Substitutions in a minibinder against a UTRA domain-containing protein

The target is a UTRA domain-containing protein from Micromonospora, shown here as what may be a single domain: MAGRDTAQLFTLGVELARIVDEVRARPPSPDEAELLDIEPGVSVLALRKTSIDITDRIVEVADVVFPGDRTELVYPAELKRWKP

The starting binder, and first parent, is: MIFRIFLTPDGEISFIEYFTKDGEEIVVVLDVDPEELEDGLVRYTFEVEDKDGEPLVITILVRFHLR

Predicted starting complex, target first:
Amino acid sequence: MAGRDTAQLFTLGVELARIVDEVRARPPSPDEAELLDIEPGVSVLALRKTSIDITDRIVEVADVVFPGDRTELVYPAELKRWKP
Amino acid sequence: MIFRIFLTPDGEISFIEYFTKDGEEIVVVLDVDPEELEDGLVRYTFEVEDKDGEPLVITILVRFHLR
Repeated sequence: MAGRDTAQLFTLGVELARIVDEVRARPPSPDEAELLDIEPGVSVLALRKTSIDITDRIVEVADVVFPGDRTELVYPAELKRWKP
Repeated sequence: MIFRIFLTPDGEISFIEYFTKDGEEIVVVLDVDPEELEDGLVRYTFEVEDKDGEPLVITILVRFHLR
């Protein structure tokens, strides 16, 4: 949904090396408040996702906005060294 | 009420999960109808059901900078 997945980009001949996510809380613009149906004074979570290919070139930048009063962003990470 | 949006390192949203105060419920939203707006803005609306079967909606805005 947000941005293209790696398999879609690979089919188009793009191979991703890394993705950078930048998240901040900020006030909504008036248009954002209307489109997200949020009250004045409710912040948004703004995510800027930058996709970088194996040649170190930016191939996509997406700005994603979530209503801040009802969302959490979850980034699961596998810890490869937690074996006892 | 909080909707948890799971993001993978490769930039995909894996699933959407929410929890109510009456207990833990996990709902996976698989049906997304994007709405294209002006200037490359896209609006995604996710519909889920609470424990009583009532619809709950979360809206997300996306803008791609491909230019």

Every structure and binding outcome below comes from a computed prediction, not a measurement.

1. Q: Should I prioritize L7I/P9I/R43Y/L61N when choosing which binders to make? A: No, predicted binding falls sharply, and the parent stays. The mutant cannot be placed reliably. In the parent, L7 in strand 1 pairs with target V74, while L61 in strand 6 rests against target E32, L35 and L36. Polar asparagine may suit that largely greasy patch poorly. Binder P9 and R43 only graze the target.

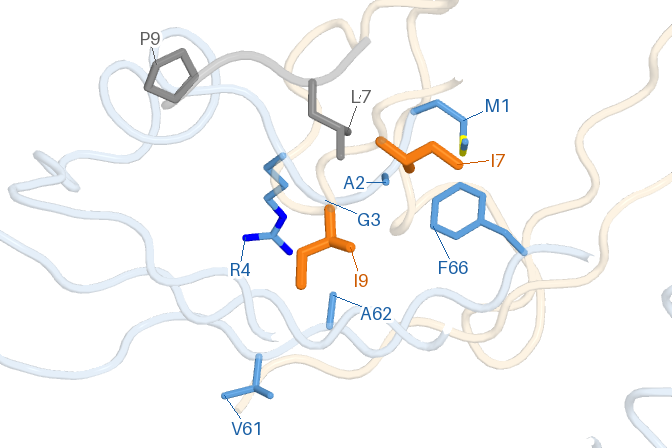
L7I and P9I overlaid on the parent's pose near target M1, R4 and F66, with old side chains gray, new ones orange and target residues blue. Throughout, dashed lines are the polar contacts of just the one model drawn; only those that persist from model to model count as bonds in the text.

2. Q: If the binder carried I13V/I58R/L61F, would its binding get stronger? A: No, it is predicted to weaken greatly, with no dependable pose, so the parent is kept. The parent's loop residue I13 touches target M1 and A2, and I58 lies against target P67 and T71. Valine shortens one hydrophobic contact, arginine brings charge to another, and phenylalanine may be too bulky for the site L61 fills.

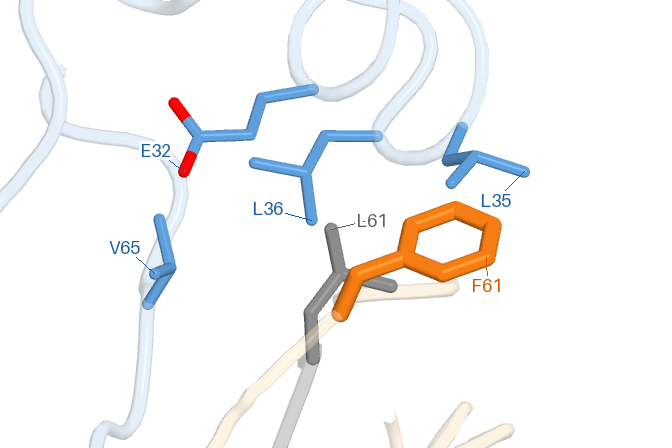
L61F overlaid on the parent's pose beside target E32, L35, L36 and V65.

3. Q: What is the binding outcome of M1L/D10S/E12K/H65R? A: Predicted binding is impaired, and the mutant is dropped. The parent's H65 pairs with target V61 and hydrogen-bonds to target D63, while its M1 and D10 are peripheral. E12K might be expected to relieve repulsion from target D5, but without a trustworthy pose the decline goes unexplained.

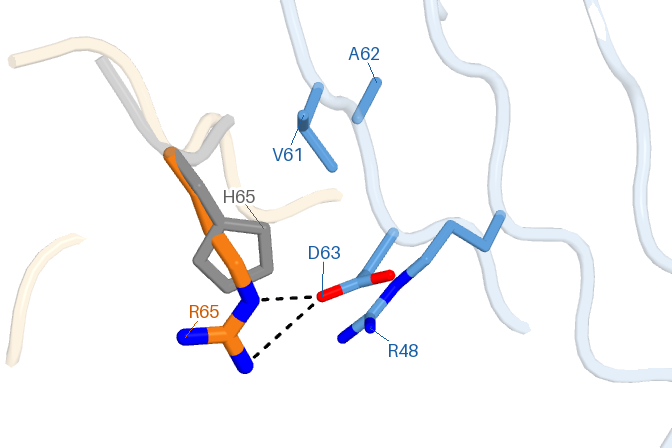
H65R with target R48, V61, A62 and D63.

4. Q: Does I5V/F19I/T59P/L66R strengthen binding? A: Yes, predicted binding strengthens, and this mutant becomes the parent. V5, a good strand former, keeps its backbone bonds to target E72 and V74 and its contact with target F66, trading target T71 for L73. P59 touches target L36 as threonine did, R66 only brushes target E60, and I19 makes no lasting contact. The pose shifts, bringing binder Y44 and F64 against target L9 and F10, so the gain may reflect the overall fit.

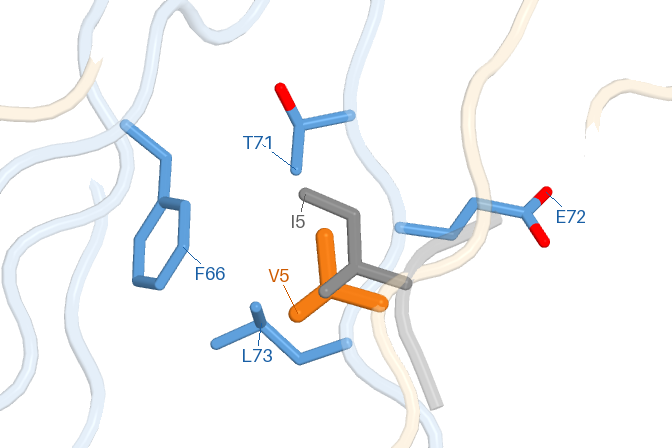
I5V with target F66, T71, E72 and L73.

5. Q: Is there any binding benefit from L7I/I58L/R67Q? A: Yes, a large predicted benefit, and all three carry forward. Binder I58 has no stable contact in the current parent, whereas L58 reaches target P67 and R70. Leucine's different branching plausibly helps, though it is not tested alone. I7 gives up target L73 but holds target V74 and Y75, and the terminal Q67 just grazes target I58.

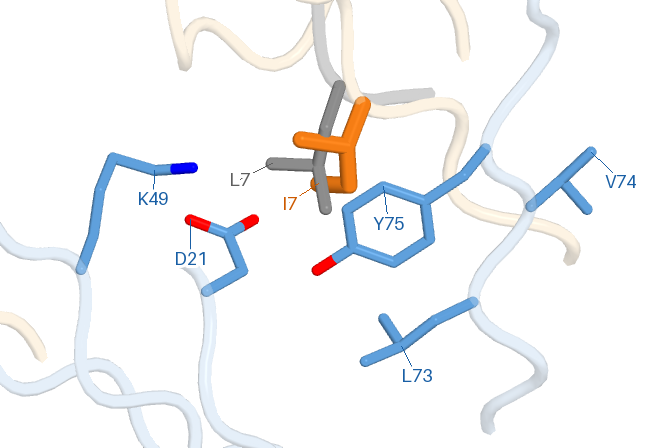
L7I with target K49, L73, V74 and Y75.

6. Q: For F3K/I13V/L61F/R63E, which way does binding move? A: Steeply downward in the prediction, so the parent stands. K3 loses the backbone pairing that F3 makes with target R70 and E72, and V13 makes no steady contact. F61 leaves target E32, L35 and L36 for V64 and F66, and binder V62 takes over the bond to target V65. E63 no longer pairs with target D63, whose charge it shares. Strand 6 appears to slip out of register.

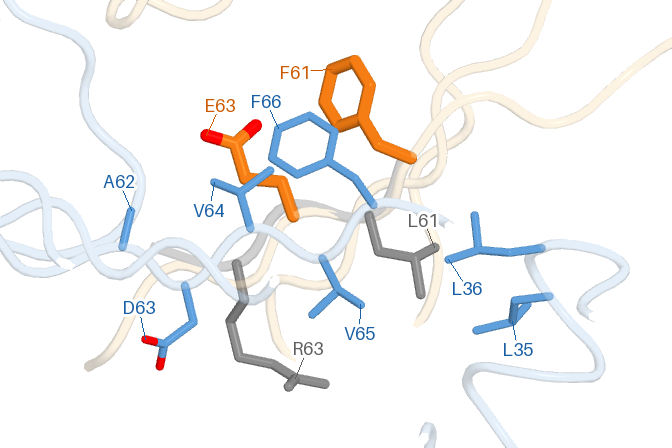
L61F and R63E with target L35, L36, D63, V64, V65 and F66.

7. Q: Should I prioritize M1P/G11A/E12D/F64V? A: Yes, predicted binding rises, making this the new parent. In the loop, the shorter D12 swaps a hydrogen bond to target T6 for bonds to the backbone of target A2 and G3. V64 keeps target E60 but releases A62, and binder Q67 now pairs with target V59. An anchored loop and longer strand pairing may outweigh the lost bond from binder H65 to target D63. Binder P1 and A11 make little or no contact.

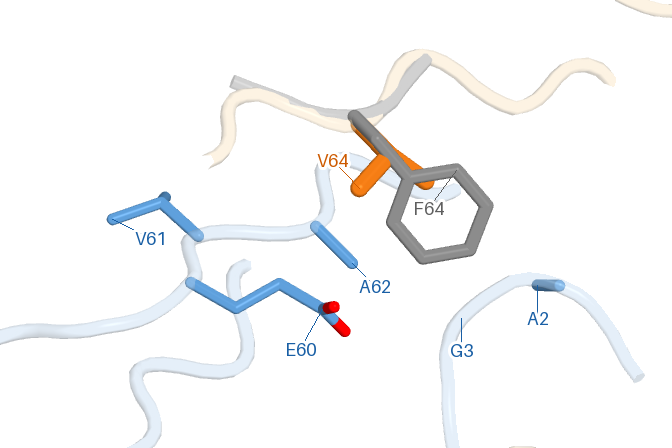
F64V with target A2, G3, E60, V61 and A62.

8. Q: If the binder carried I2L/F6T/A11G, would its binding get stronger? A: No, it is predicted to weaken considerably, and the parent remains. In strand 1, the small T6 touches target P76 but not V74, both of which F6 covers, and binder R4 stops packing against target E72. Yet L2 adds target T71 and E72, and G11 gains a backbone bond to target K49. Glycine could loosen the loop, but the contacts do not explain so large a fall.

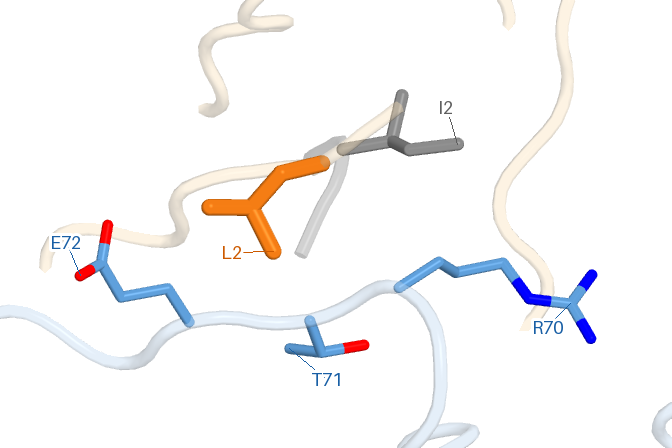
I2L with target R70, T71 and E72.

9. Q: How would you characterise the binding of I2L/F6T/H65R? A: Predicted binding is essentially unchanged, and the parent is retained. L2 touches target R70 as isoleucine does, T6 again misses target V74, and R65 keeps only its backbone pairing with target V61. Binder D12 gains a salt bridge to target R4, which may compensate. Since I2L/F6T is tolerated here, the previous fall may owe something to A11G, although H65R also differs.

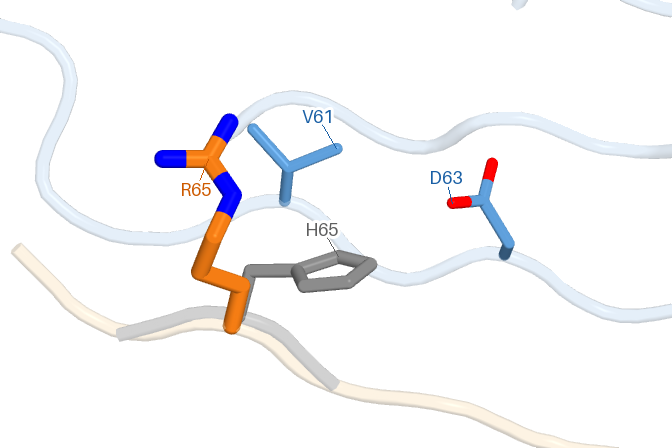
H65R with target V61 and D63.

10. Q: Does F6T/L56R/H65R strengthen binding? A: No, predicted binding gets much weaker, so nothing carries forward. T6 touches only target P76, and R65 still pairs with target V61 but now lies near the like-charged target R48. Position 56, in strand 6, has no steady target contact as either residue. Because F6T/H65R is tolerated in mutant 9, L56R is the likelier cause, perhaps by disturbing the binder's own fold.

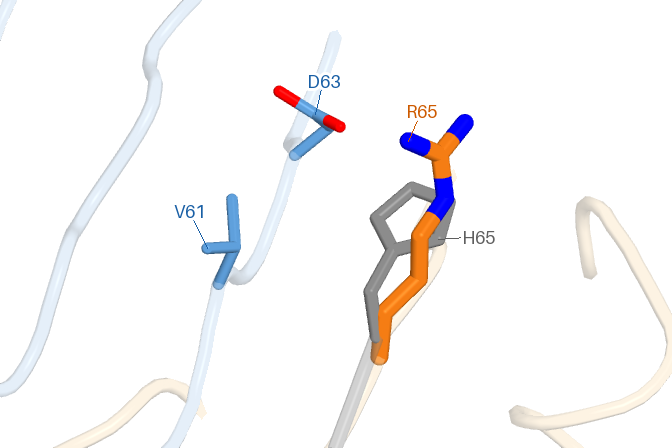
H65R beside target V61 and D63.

11. Q: Is there any binding benefit from I13R/R43W/L58Y/L61E? A: None; it is a major predicted liability, with no credible pose, and the parent stays. The parent's I13 lies against target F66, R43 bonds to the backbone of target L35, and L58 fits against target P67 and R70. All are altered at once. Glutamate at 61 looks especially awkward, since it would face target L35, L36 and the acidic E32.

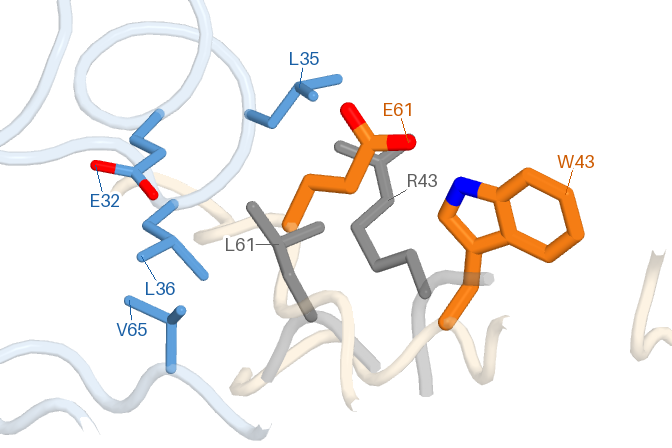
L61E and R43W overlaid on the parent's pose near target E32, L35, L36 and V65.

12. Q: In which direction does P1K/L30M/R63K move binding? A: Downward, as modelled, and the mutant is set aside. K63 preserves the backbone pairing with target D63, K1 grazes target R70, and M30 loses a faint loop contact with target M1. Binder Q67 stops packing against target V59, while H65 regains its bond to target D63. These small changes offer no clear explanation.

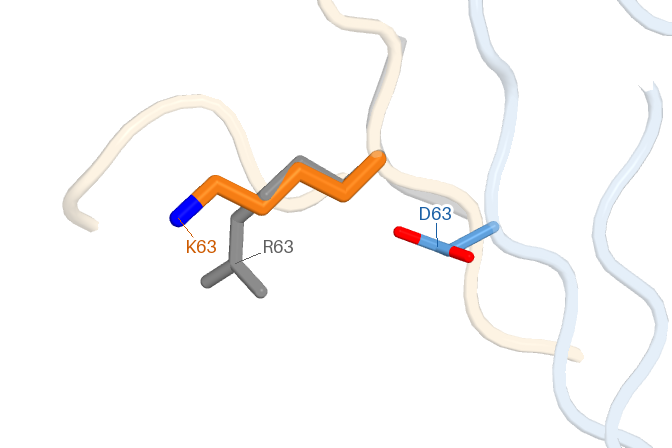
R63K with target D63.

13. Q: Should I prioritize I7W/P9T/R63W? A: No, predicted binding falls, and the parent is kept. W7 holds target V74 and Y75 and also reaches target L47, K49 and F66, while T9 loses a slight contact with target I19. W63 still pairs with target D63, but binder Q67 loses its backbone bond to target V59. The extra aromatic bulk may strain the fit, so broader contact need not mean a better design.

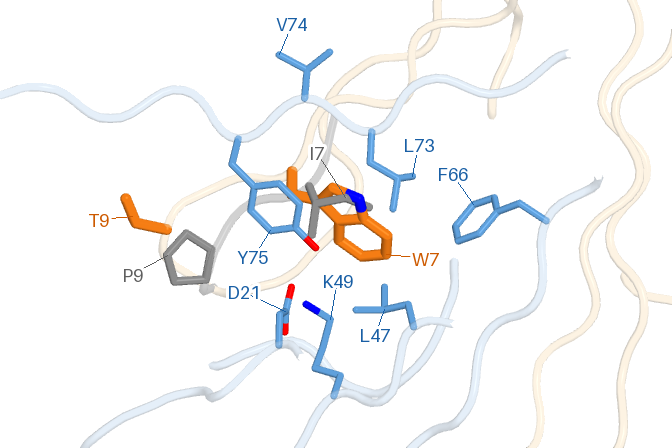
I7W and P9T with target L47, K49, F66, V74 and Y75.

14. Q: If the binder carried V57T/V64I/R66H, would its binding get stronger? A: No, it is predicted to weaken instead, leaving the parent in place. All three sit in strand 6. The parent's R66 forms a salt bridge with target E60, despite lying near target R4; the shorter, mostly neutral H66 makes no lasting contact. Binder Q67 also unpairs from target V59, suggesting a frayed strand end. I64 still touches target E60, and T57 loses only a glancing contact with target R70.

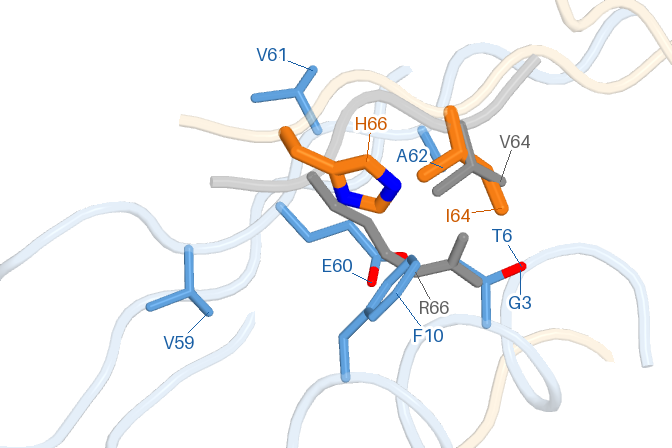
V64I and R66H with target V59, E60, V61 and A62.

15. Q: How does P59M/L61K/V62I affect binding? A: Predicted binding is severely impaired, and the parent stands. M59 still touches target L36, and I62 still touches target A2 and V64. K61 keeps its backbone bond to target V65 but loses leucine's packing against target E32, L35 and L36. Binder L37 and R43 also let go of target L35. The likeliest reading is that lysine cannot replace a hydrophobic anchor, even with an acid nearby.

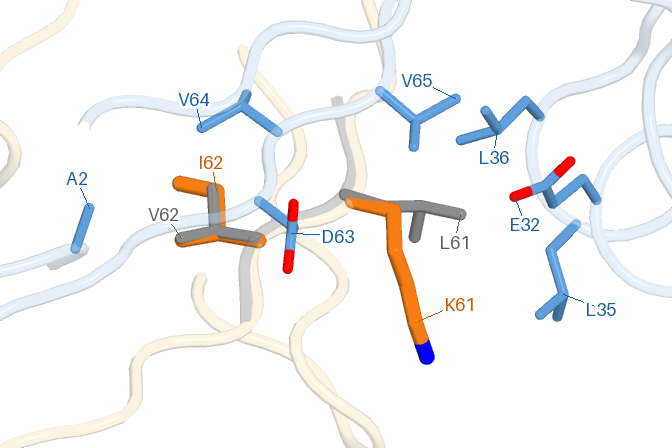
L61K and V62I with target E32, L35, L36, V64 and V65.

16. Q: Does F3W/L30Y/I60L/R66Q strengthen binding? A: No, predicted binding gets far weaker, and the mutant is discarded. The pose shifts: W3 abandons target R70 and E72 and pairs with target V61 and D63, the partners of the parent's strand 6. Neutral Q66 loses the salt bridge to target E60, Y30 has no steady contact, and L60 still meets target F66. The rearrangement probably matters more than any single contact.

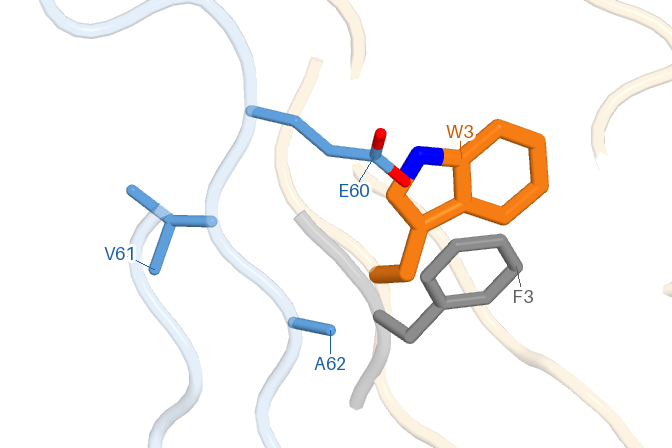
F3W with target E60, V61 and A62, the parent overlaid on the mutant's pose.

17. Q: Is there any binding benefit from F6T/V29P/L30E/H65R? A: No benefit and no harm are predicted, so the parent remains. T6 gives up target V74, and R65 keeps its backbone bond to target V61 without histidine's packing. The loop residues P29 and E30 lie at or beyond the edge of the interface, which may explain their tolerance. New contacts from binder I7 to target L73 and binder P9 to target I19 may offset the losses.

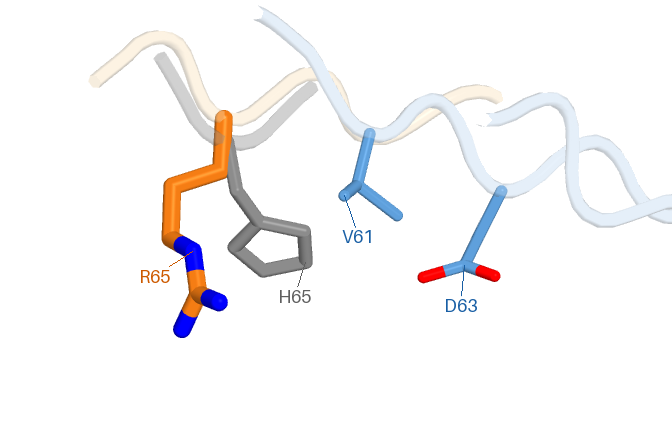
H65R next to target V61 and D63.

18. Q: For F3Y/F6L/P9V/R43N, which way does binding change? A: Sharply downward in the prediction, and the parent is retained. Y3 keeps its backbone pairing but stops packing against target R70. N43 touches target L35 without arginine's hydrogen bond, and binder D12 ends up near the like-charged target E60. These changes may add up, even though L6 holds target V74 and P76 and V9 gains target Y75.

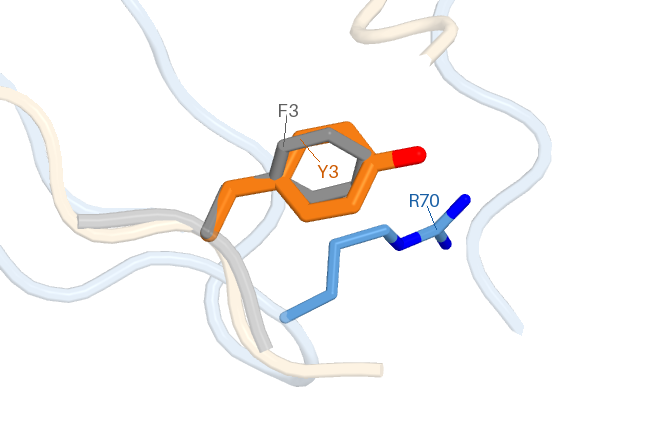
F3Y with target R70.

19. Q: Should I prioritize R4Y/F6Y/L61Y/R66E? A: No, predicted binding falls steeply, no reliable pose emerges, and the parent stays. The substitutions remove the arginines that form salt bridges from binder position 4 to target E72 and from 66 to target E60, and E66 would probably repel its former partner. Tyrosine also adds a hydroxyl at 6, by target V74 and P76, and polar bulk at 61.

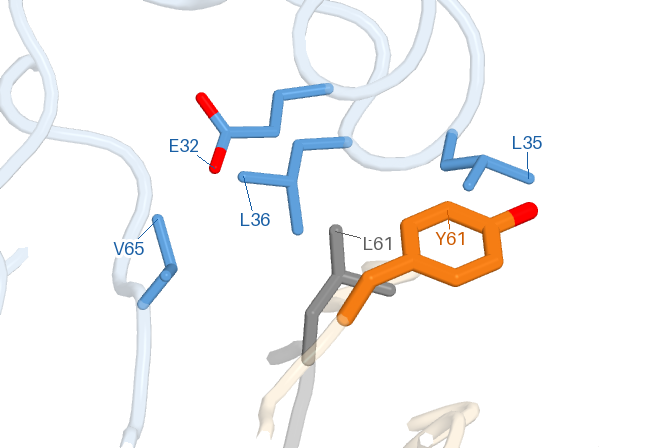
L61Y overlaid on the parent's pose beside target E32, L35, L36 and V65.

The best design overall is mutant 7, which includes the substitutions of mutants 4 and 5 and is predicted to bind far better than the starting binder: PIFRVFITPDADISFIEYITKDGEEIVVVLDVDPEELEDGLVRYTFEVEDKDGEPLVLPILVRVHRQ

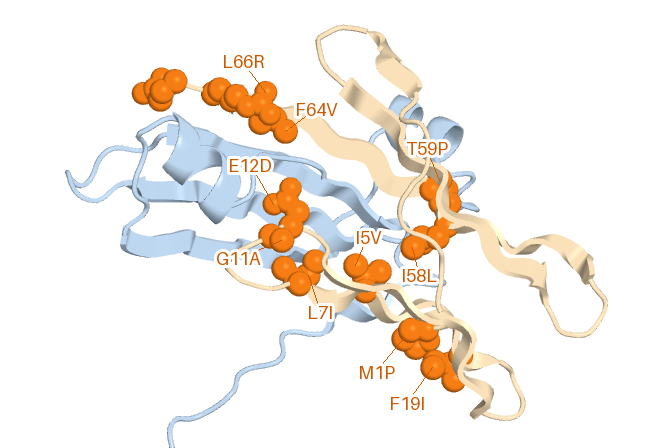
The final complex, with the target pale blue, the binder pale orange and side chains that differ from the start as orange spheres.

The predictions favor a binder that pairs two strands with the target's backbone: binder F3, V5 and I7 along target R70 to V74, and binder L61, R63, H65 and Q67 along target V65 to V59. Moderately sized hydrophobic side chains support this pairing, with binder V5, I13 and I60 against target F66, and binder L58 against target P67 and R70. Leucine at 61, against target E32, L35 and L36, is the most consistent preference. Every mutant replacing it fares far worse, though each carries other substitutions too.

Among polar contacts, the models favor arginine at binder positions 4 and 66, facing target E72 and E60, arginine at 43 for the backbone of target L35, and aspartate at 12 for the backbone of target A2 and G3. Threonine at 6 and arginine at 65 are tolerated in some combinations, without gain. The predictions argue against polar, charged or aromatic residues at 61, replacing F3, losing the charge at 66, and arginine at 56. Since substitutions always come in groups, these preferences remain inferences.